# Shaping a minibinder against an inorganic diphosphatase

The target was an inorganic diphosphatase from Eubacteriales, a type of enzyme that splits pyrophosphate into phosphate. The site lay mainly near the start of its chain, on a stretch of largely hydrophobic helices joined by a tryptophan-bearing loop.

Target sequence: MVLATILETVLDAVGSVWIDKVAYRLFWRKRLHMVVEQTYDCPMRMIYNPKDKTFTASDQASLMHERGFTKPYGWIKEFGDPPKPHRDCMLMTDQEYFLGDIVKVKVIGVFKRKDNDHKFIVVESSREINDYSELTDSEKEELSRLYPRIDEGEGWFGSKEAEKCLLYGPKAL

Starting minibinder, 66 residues: SLSPQERRILNGIIRILQNAARRIAGKNTPEARRIRRVIRSAARQLLRLANPREARQLRQILNAPW

Modelled complex:
Amino acid sequence: MVLATILETVLDAVGSVWIDKVAYRLFWRKRLHMVVEQTYDCPMRMIYNPKDKTFTASDQASLMHERGFTKPYGWIKEFGDPPKPHRDCMLMTDQEYFLGDIVKVKVIGVFKRKDNDHKFIVVESSREINDYSELTDSEKEELSRLYPRIDEGEGWFGSKEAEKCLLYGPKAL
Amino acid sequence: SLSPQERRILNGIIRILQNAARRIAGKNTPEARRIRRVIRSAARQLLRLANPREARQLRQILNAPW
Repeated sequence: MVLATILETVLDAVGSVWIDKVAYRLFWRKRLHMVVEQTYDCPMRMIYNPKDKTFTASDQASLMHERGFTKPYGWIKEFGDPPKPHRDCMLMTDQEYFLGDIVKVKVIGVFKRKDNDHKFIVVESSREINDYSELTDSEKEELSRLYPRIDEGEGWFGSKEAEKCLLYGPKAL
Repeated sequence: SLSPQERRILNGIIRILQNAARRIAGKNTPEARRIRRVIRSAARQLLRLANPREARQLRQILNAPW
């Protein structure tokens, strides 16, 4: 109880930029949260304002909507919030979520991009899979609709590579 | 009186505090000062639960030049 309160205060203050491998494995691997930024039923790209924690529709069409990706898209809260350095993610789920929802997740994989804007693959923490290879063929096909081209140096990777990308990616501080 | 799991968590928090202190050492930004206050507050609270080895580590954090 007391330790949990102290831990929460420390994690809030130091943020994602100071996550080391030990802290991640002890505390955050099972405590990550996704903020839902985009859903299929939103045809326009949504933009987050961190000052008031609101979303506004932009003039740009949603890539998810255009490519038939029906799963929630957002970012991993513990690694920073847009527009600062952050970690984008796709939630592979059969559950319905809405803009601004906060979902308890674990990272099971990553789409590595050569521009270093990697896209993480998450599932609800309660789901009994731990790696991208355990997704169904239908789920993998849906992910491929969102990112259909694999240029040189790009690819879909499992949880081990995703952890490296999370911990050694850009830092907000 | 902490369980083995609670002791591991306490030691994990100490490691986080040590790393944070190292990264902000010598910085005088408002953010660095805010983080120092949190580090010191957390270290003081953990002292109430610490064994002698852990207490030495926490006192080193509290006594660091800031």

All structures and binding outcomes here were computed by a prediction model rather than measured.

In the starting design, the binder's first helix ran from target L3 to target W18, and its second helix lay alongside, touching residues such as target I6, V10 and A13. Each trial made one or two swaps in the current lead, the best design so far, and was judged against it.

## Around the tryptophan loop and the target's first helix

Trial 1 made the swap I35D in the second helix, and the predicted effect was negative. Binder I35 had rested against target W18, whereas the aspartate variant could not be placed on the target with confidence. A likely reason is the cost of pulling a charged group out of water and into a hydrophobic contact.

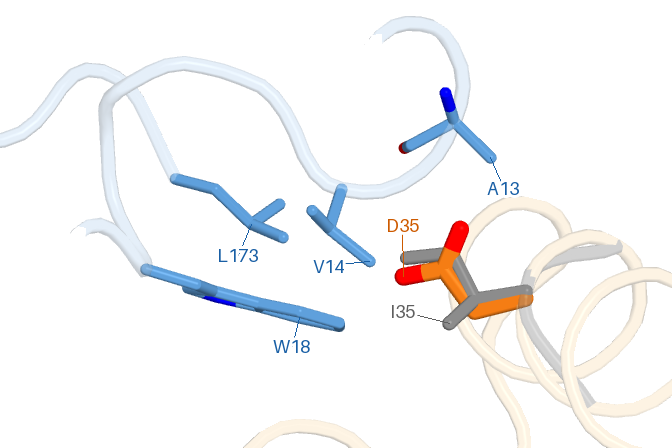
I35D laid onto the earlier design's pose near target A13, V14, W18 and L173, with the old side chain gray, the new one orange and target residues blue. Here and below, any dashes link polar atoms that lie close in one sampled model; the discussion ignores those that don't recur across predictions.

Trial 2 combined R15Y and L17F in the first helix. Predicted affinity rose, and this became the current lead. Binder R15 had touched target V22; the tyrosine kept that contact, lay against target W18 and D20, and hydrogen-bonded to D20. Binder F17 met target V10, as the leucine had. Nearby, binder I16 and N19 reached target W18, although N19 gave up its own hydrogen bond to D20. An aromatic ring tipped with a hydroxyl seems well suited to a neighboring tryptophan and aspartate, but the trial did not separate the two swaps.

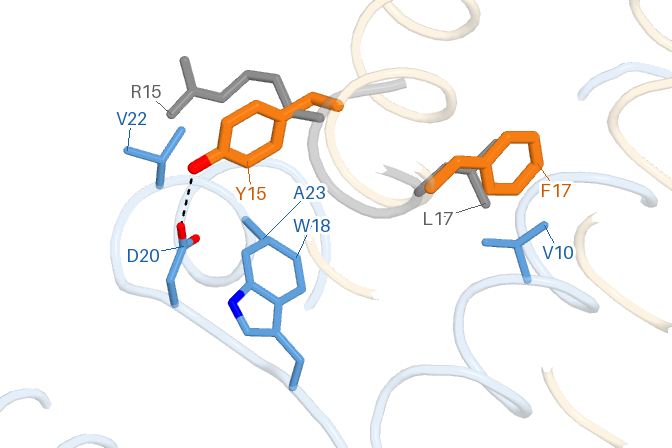
R15Y and L17F with target V10, W18, D20, V22 and A23.

Trial 3 paired I13G in the first helix with R34Y in the second, and predicted affinity fell sharply. Binder I13 had sat against target L7, while binder R34 only grazed target A13. No reliable arrangement of the complex emerged afterward. Glycine removes a hydrophobic side chain and tends to loosen a helix, which could explain the loss, though the new tyrosine may have contributed.

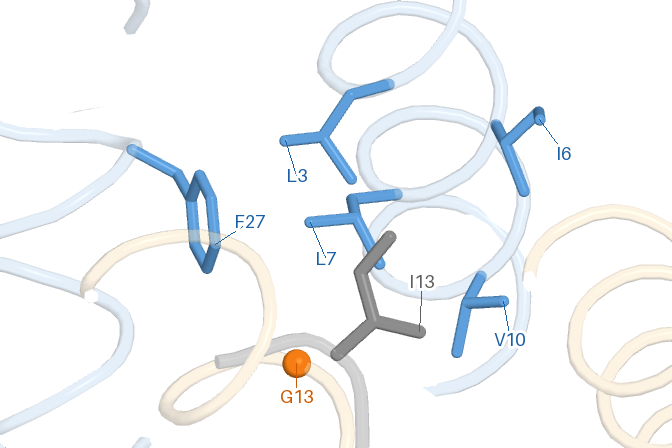
I13G among target L3, I6, L7, V10 and F27.

Trial 4 tried I35V in the second helix. The variant was expected to be a stronger binder, and the swap was carried forward. By now binder I35 lay against target V17, and valine preserved that contact while binder V38 gained one with target T9. Unlike the earlier aspartate, valine kept the position hydrophobic, and its smaller size may have let the helix settle closer.

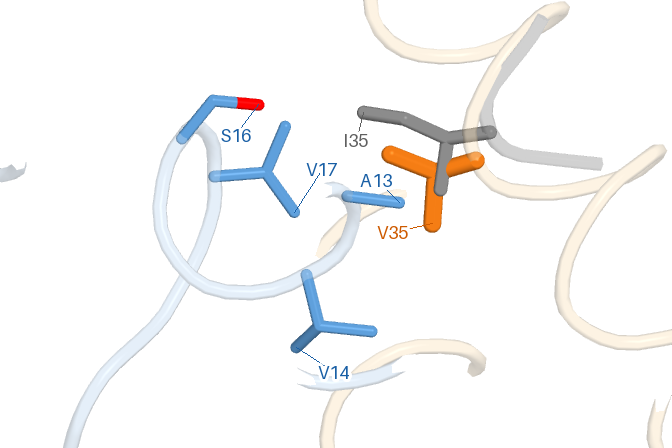
I35V beside target A13, V14, S16 and V17.

## The binder's tail and its main contact face

Trial 5 introduced Q57E in the third helix and P65N in the tail loop. Predicted affinity stayed about the same, so neither was kept. Neither position made a lasting contact with the target before or after, which probably explains the indifference.

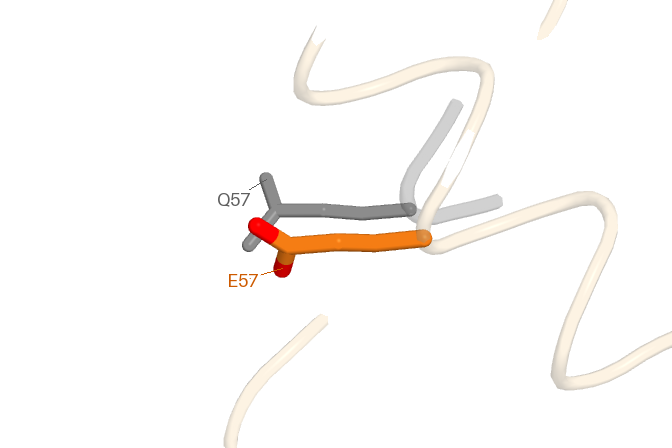
Q57E, with no target residue close enough to be drawn.

Trial 6 put Y15M in the first helix and L46G in the second, with a strongly negative predicted effect. Binder Y15 had contacted target W18 and hydrogen-bonded to target D20, and binder L46 had covered target I6. The variant's position on the target was uncertain. Methionine cannot supply the tyrosine's hydrogen bond, and glycine offers none of leucine's hydrophobic surface, so either swap could have been responsible.

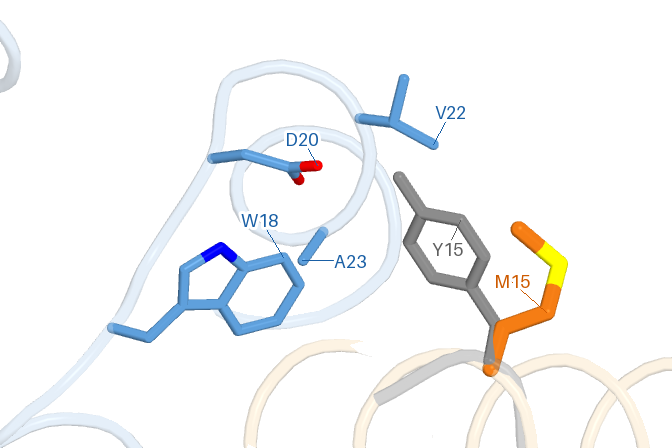
Y15M laid onto the earlier design's pose, near target W18, D20, V22 and A23.

Trial 7 joined F17L in the first helix with P65N in the tail. Predicted affinity rose sharply, and both swaps entered the current lead. The restored leucine touched target V10, as phenylalanine had, and binder N65 made no stable contact. Binder I16 also reached target V10, while binder V38 and I39 lost touch with target T9 and V14, respectively. Since P65N had made little difference alongside Q57E, F17L is the likelier cause, though it was not tested alone. The slimmer leucine may have let the first helix fit more closely.

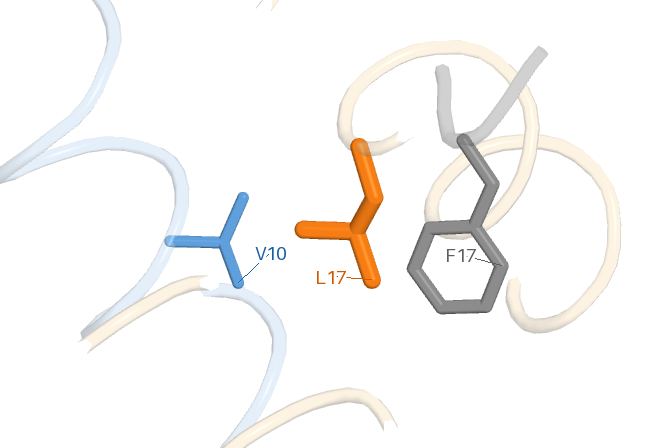
F17L next to target V10.

## The polar rim and the hydrophobic center

Trial 8 made R23Y in the first helix and E31R in the second, giving what was expected to be a much weaker binder. Binder R23 had hydrogen-bonded to the backbone of target V17 and lain against target W18 and L173. Binder E31 had formed a hydrogen bond with target S16 and a salt bridge with target K84. In the variant the binder shifted: Y23 touched target V14 and S16, R31 bonded to the backbone of target V14, and Y15 lost its hold on target W18 and D20. Reversing a charge beside a lysine and removing the arginine's backbone bond could each have unsettled the pose.

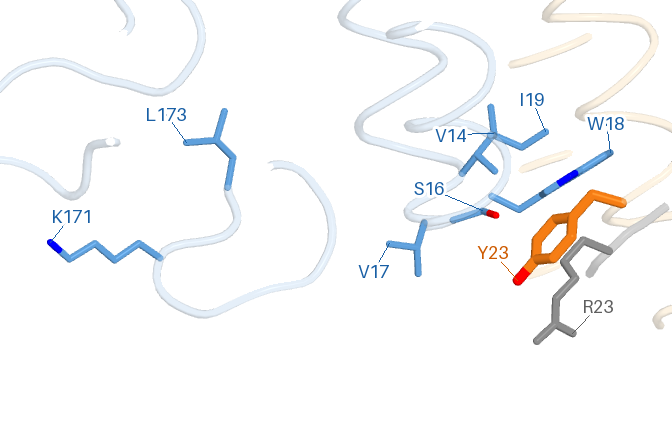
R23Y with target residues including V14, S16, V17, W18 and L173.

Trial 9 tested I9L and Y15R, both in the first helix, and predicted affinity dropped steeply. Binder L9 kept the isoleucine's contact with target L3 and added target F27. Arginine at position 15, however, touched target V22 in place of the tyrosine's W18 contact and D20 hydrogen bond. Binder I16 also drew away from target V10 and V14. Read alongside trial 2, this points toward the tyrosine, without excluding a cost from I9L.

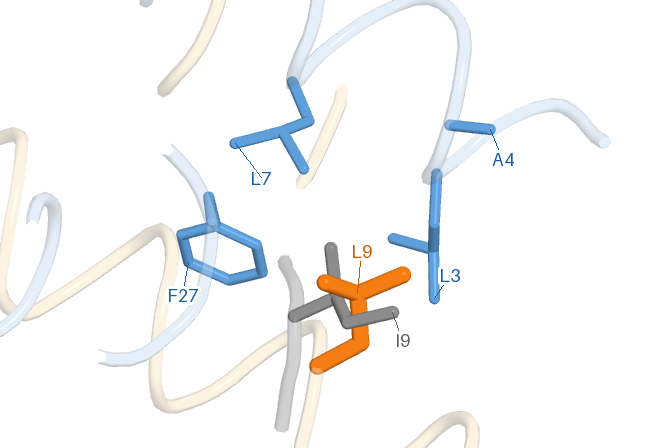
I9L near target L3, A4, L7 and F27.

Trial 10 brought together I16N in the first helix and E31V in the second. The predicted effect was strongly negative. Binder I16 had nestled among target V10, V14, W18, F27 and W28, while binder E31 engaged target S16, K84 and A172. No dependable pose was found for the variant. Both swaps plausibly mismatched their surroundings, putting a polar amide into a hydrophobic cluster and a nonpolar group where a salt bridge had been.

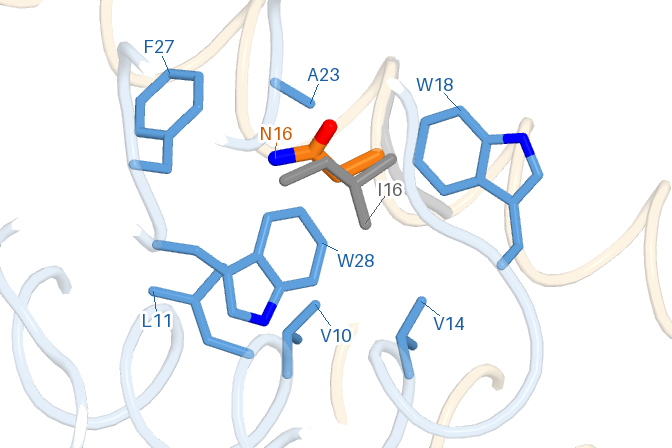
I16N laid onto the earlier design's pose, amid target V10, V14, W18, F27 and W28.

Trial 11 changed one first-helix residue, N19F, and predicted affinity fell a long way. The asparagine had touched target W18, and phenylalanine touched both W18 and D20. Yet binder I16 lost target W18, and binder R23 and K27 lost target L173. The bulky ring may have made room for itself at its neighbors' expense, a reminder to look beyond the swapped residue.

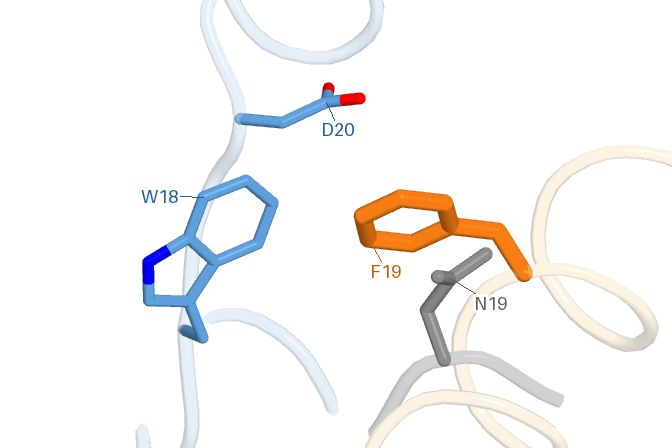
N19F beside target W18 and D20.

In trial 12, Y15V in the first helix and Q45I in the second gave a design expected to bind far more weakly. Binder V15 met target V22, without the tyrosine's W18 contact or D20 hydrogen bond, and binder I16 lost target V10, V14 and W18. Position 45 touched target I6 with either side chain. The resemblance to trial 9 suggests that the tyrosine helped seat its neighbor I16, although Q45I may have played a part.

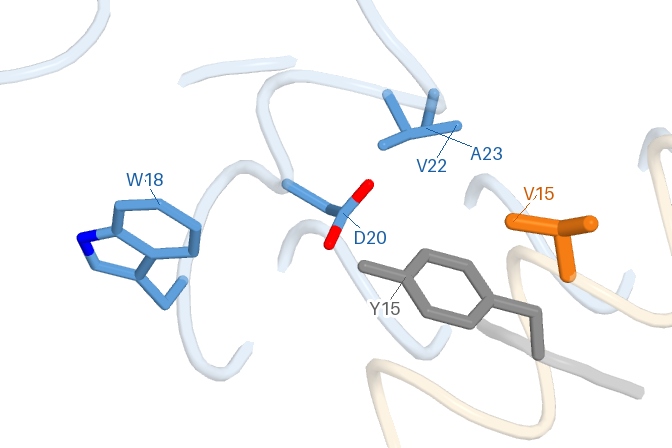
Y15V with target W18, D20, V22 and A23.

Trial 13 coupled R23E in the first helix with L46P in the second, and predicted affinity fell heavily. Binder R23 had engaged target V17, W18 and L173, and binder L46 had met target I6; the variant had no trustworthy placement. Glutamate cannot donate a hydrogen bond as arginine does, and proline tends to break helices, so both are plausible causes.

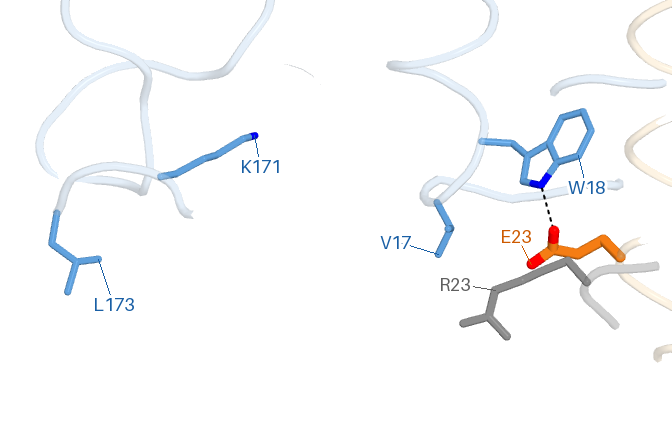
R23E near target V17, W18, K171 and L173.

Trial 14 made R23I by itself, and the predicted effect was strongly negative. Isoleucine still touched target W18 but lacked the bond to the target V17 backbone and the contact with target L173. The salt bridge between binder E31 and target K84 disappeared too. This trial isolated position 23, where hydrophobic contact alone apparently could not replace arginine's long reach and hydrogen-bonding tip.

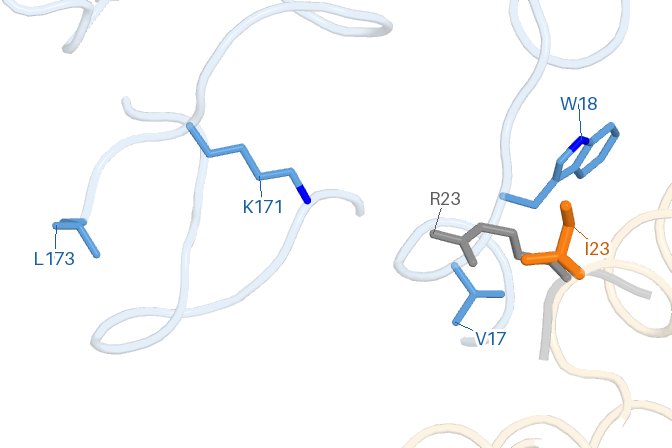
R23I alongside target V17, W18, K171 and L173.

## Along the binder's first helix

Trial 15 applied E6Y and L17F, producing what was expected to be a much weaker binder. Binder E6 had touched target M1 and L3, whereas tyrosine touched only L3. Position 17 stayed on target V10, but binder I16 lost that residue, undoing a gain from trial 7. New contacts, including a salt bridge from binder R34 to target D12, did not compensate. This fits the idea that phenylalanine was too bulky and that trial 2 improved despite it, though E6Y could share the blame.

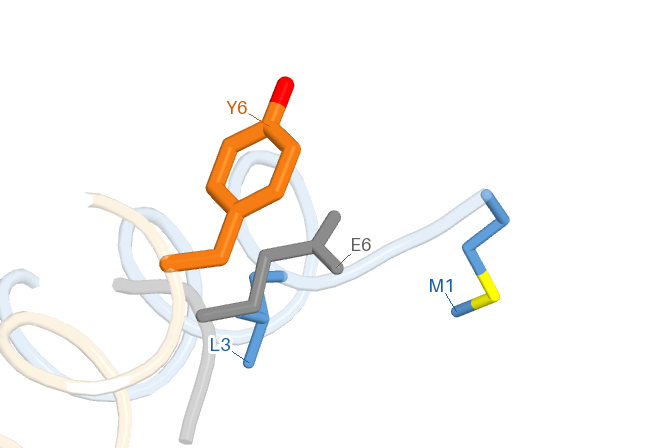
E6Y next to target M1 and L3.

Trial 16 tried I9V, which left predicted affinity essentially unchanged and was not adopted. Valine touched target L3 just as isoleucine had, suggesting that the extra carbon added little there.

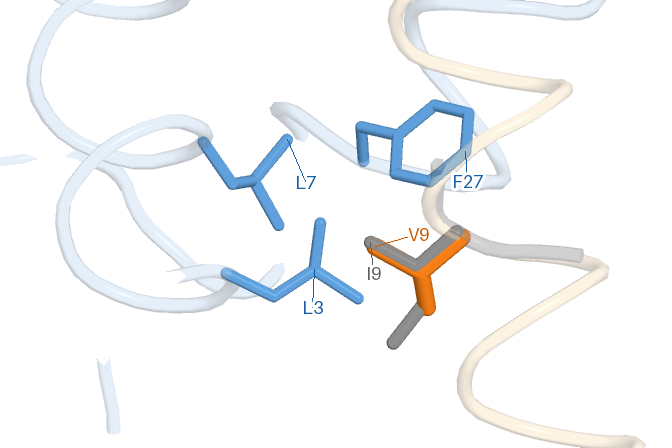
I9V with target L3, L7 and F27.

For trial 17, the swap was I24V and the predicted effect was about neutral, so the current lead stood. Binder I24 had leaned on target V17. Valine met target L173 instead, as did binder A32, and the new contacts may have offset the old one.

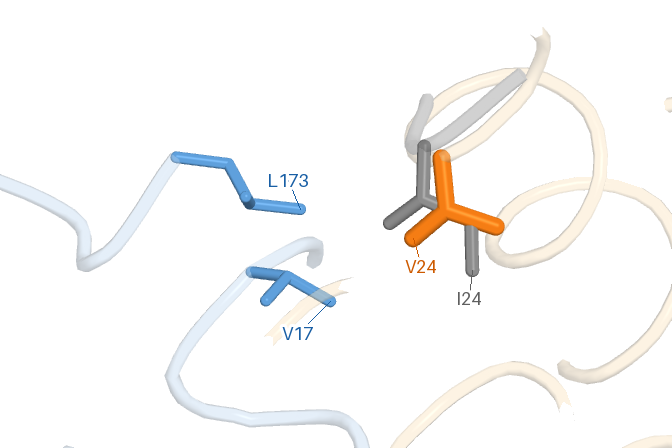
I24V near target V17 and L173.

Trial 18 made I13V. The variant was expected to bind about as well as the current lead and did not replace it. Valine retained the contact with target L7, although binder I16 lost target V10. A smaller hydrophobic side chain therefore seemed sufficient at this position.

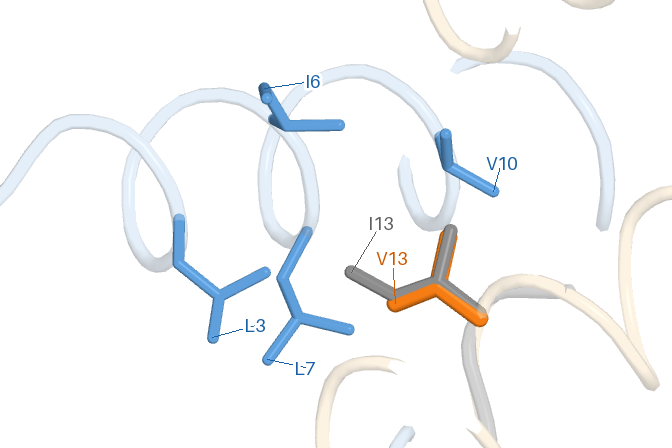
I13V among target L3, I6, L7 and V10.

## The whole interface

The best design overall came from trial 7. It differed from the start by R15Y, I35V and P65N, with position 17 back to leucine, and it was expected to be a far stronger binder than the starting design.

Final sequence: SLSPQERRILNGIIYILQNAARRIAGKNTPEARRVRRVIRSAARQLLRLANPREARQLRQILNANW

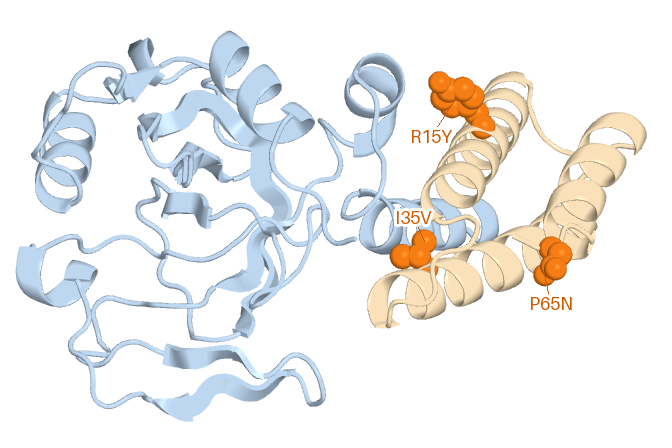
The whole final complex, with the target pale blue, the binder pale orange and side chains that differ from the start shown as orange spheres.

The predictions favored a hydrophobic face built from moderately sized aliphatic side chains. Binder I16 sat at its center, among target V10, V14, W18, F27 and W28. Leucine appeared preferable to phenylalanine at binder position 17, and valine to isoleucine at 35. Binder I9, L10, I13, L46 and L49 covered the patch formed by target L3, I6 and L7, and positions 9, 13 and 24 each tolerated valine.

Around that face, the predictions favored specific polar partners: tyrosine at binder position 15 for target W18 and D20, arginine at 23 for the target V17 backbone, and glutamate at 31 for target S16 and K84. The case for arginine was the most direct, since the other two were only changed in paired swaps.

The predictions argued against a negative charge at binder position 35, a bulky ring at 19 and a purely hydrophobic replacement at 23. Less directly, they discouraged a polar residue at 16 and glycine or proline within the contacting helices.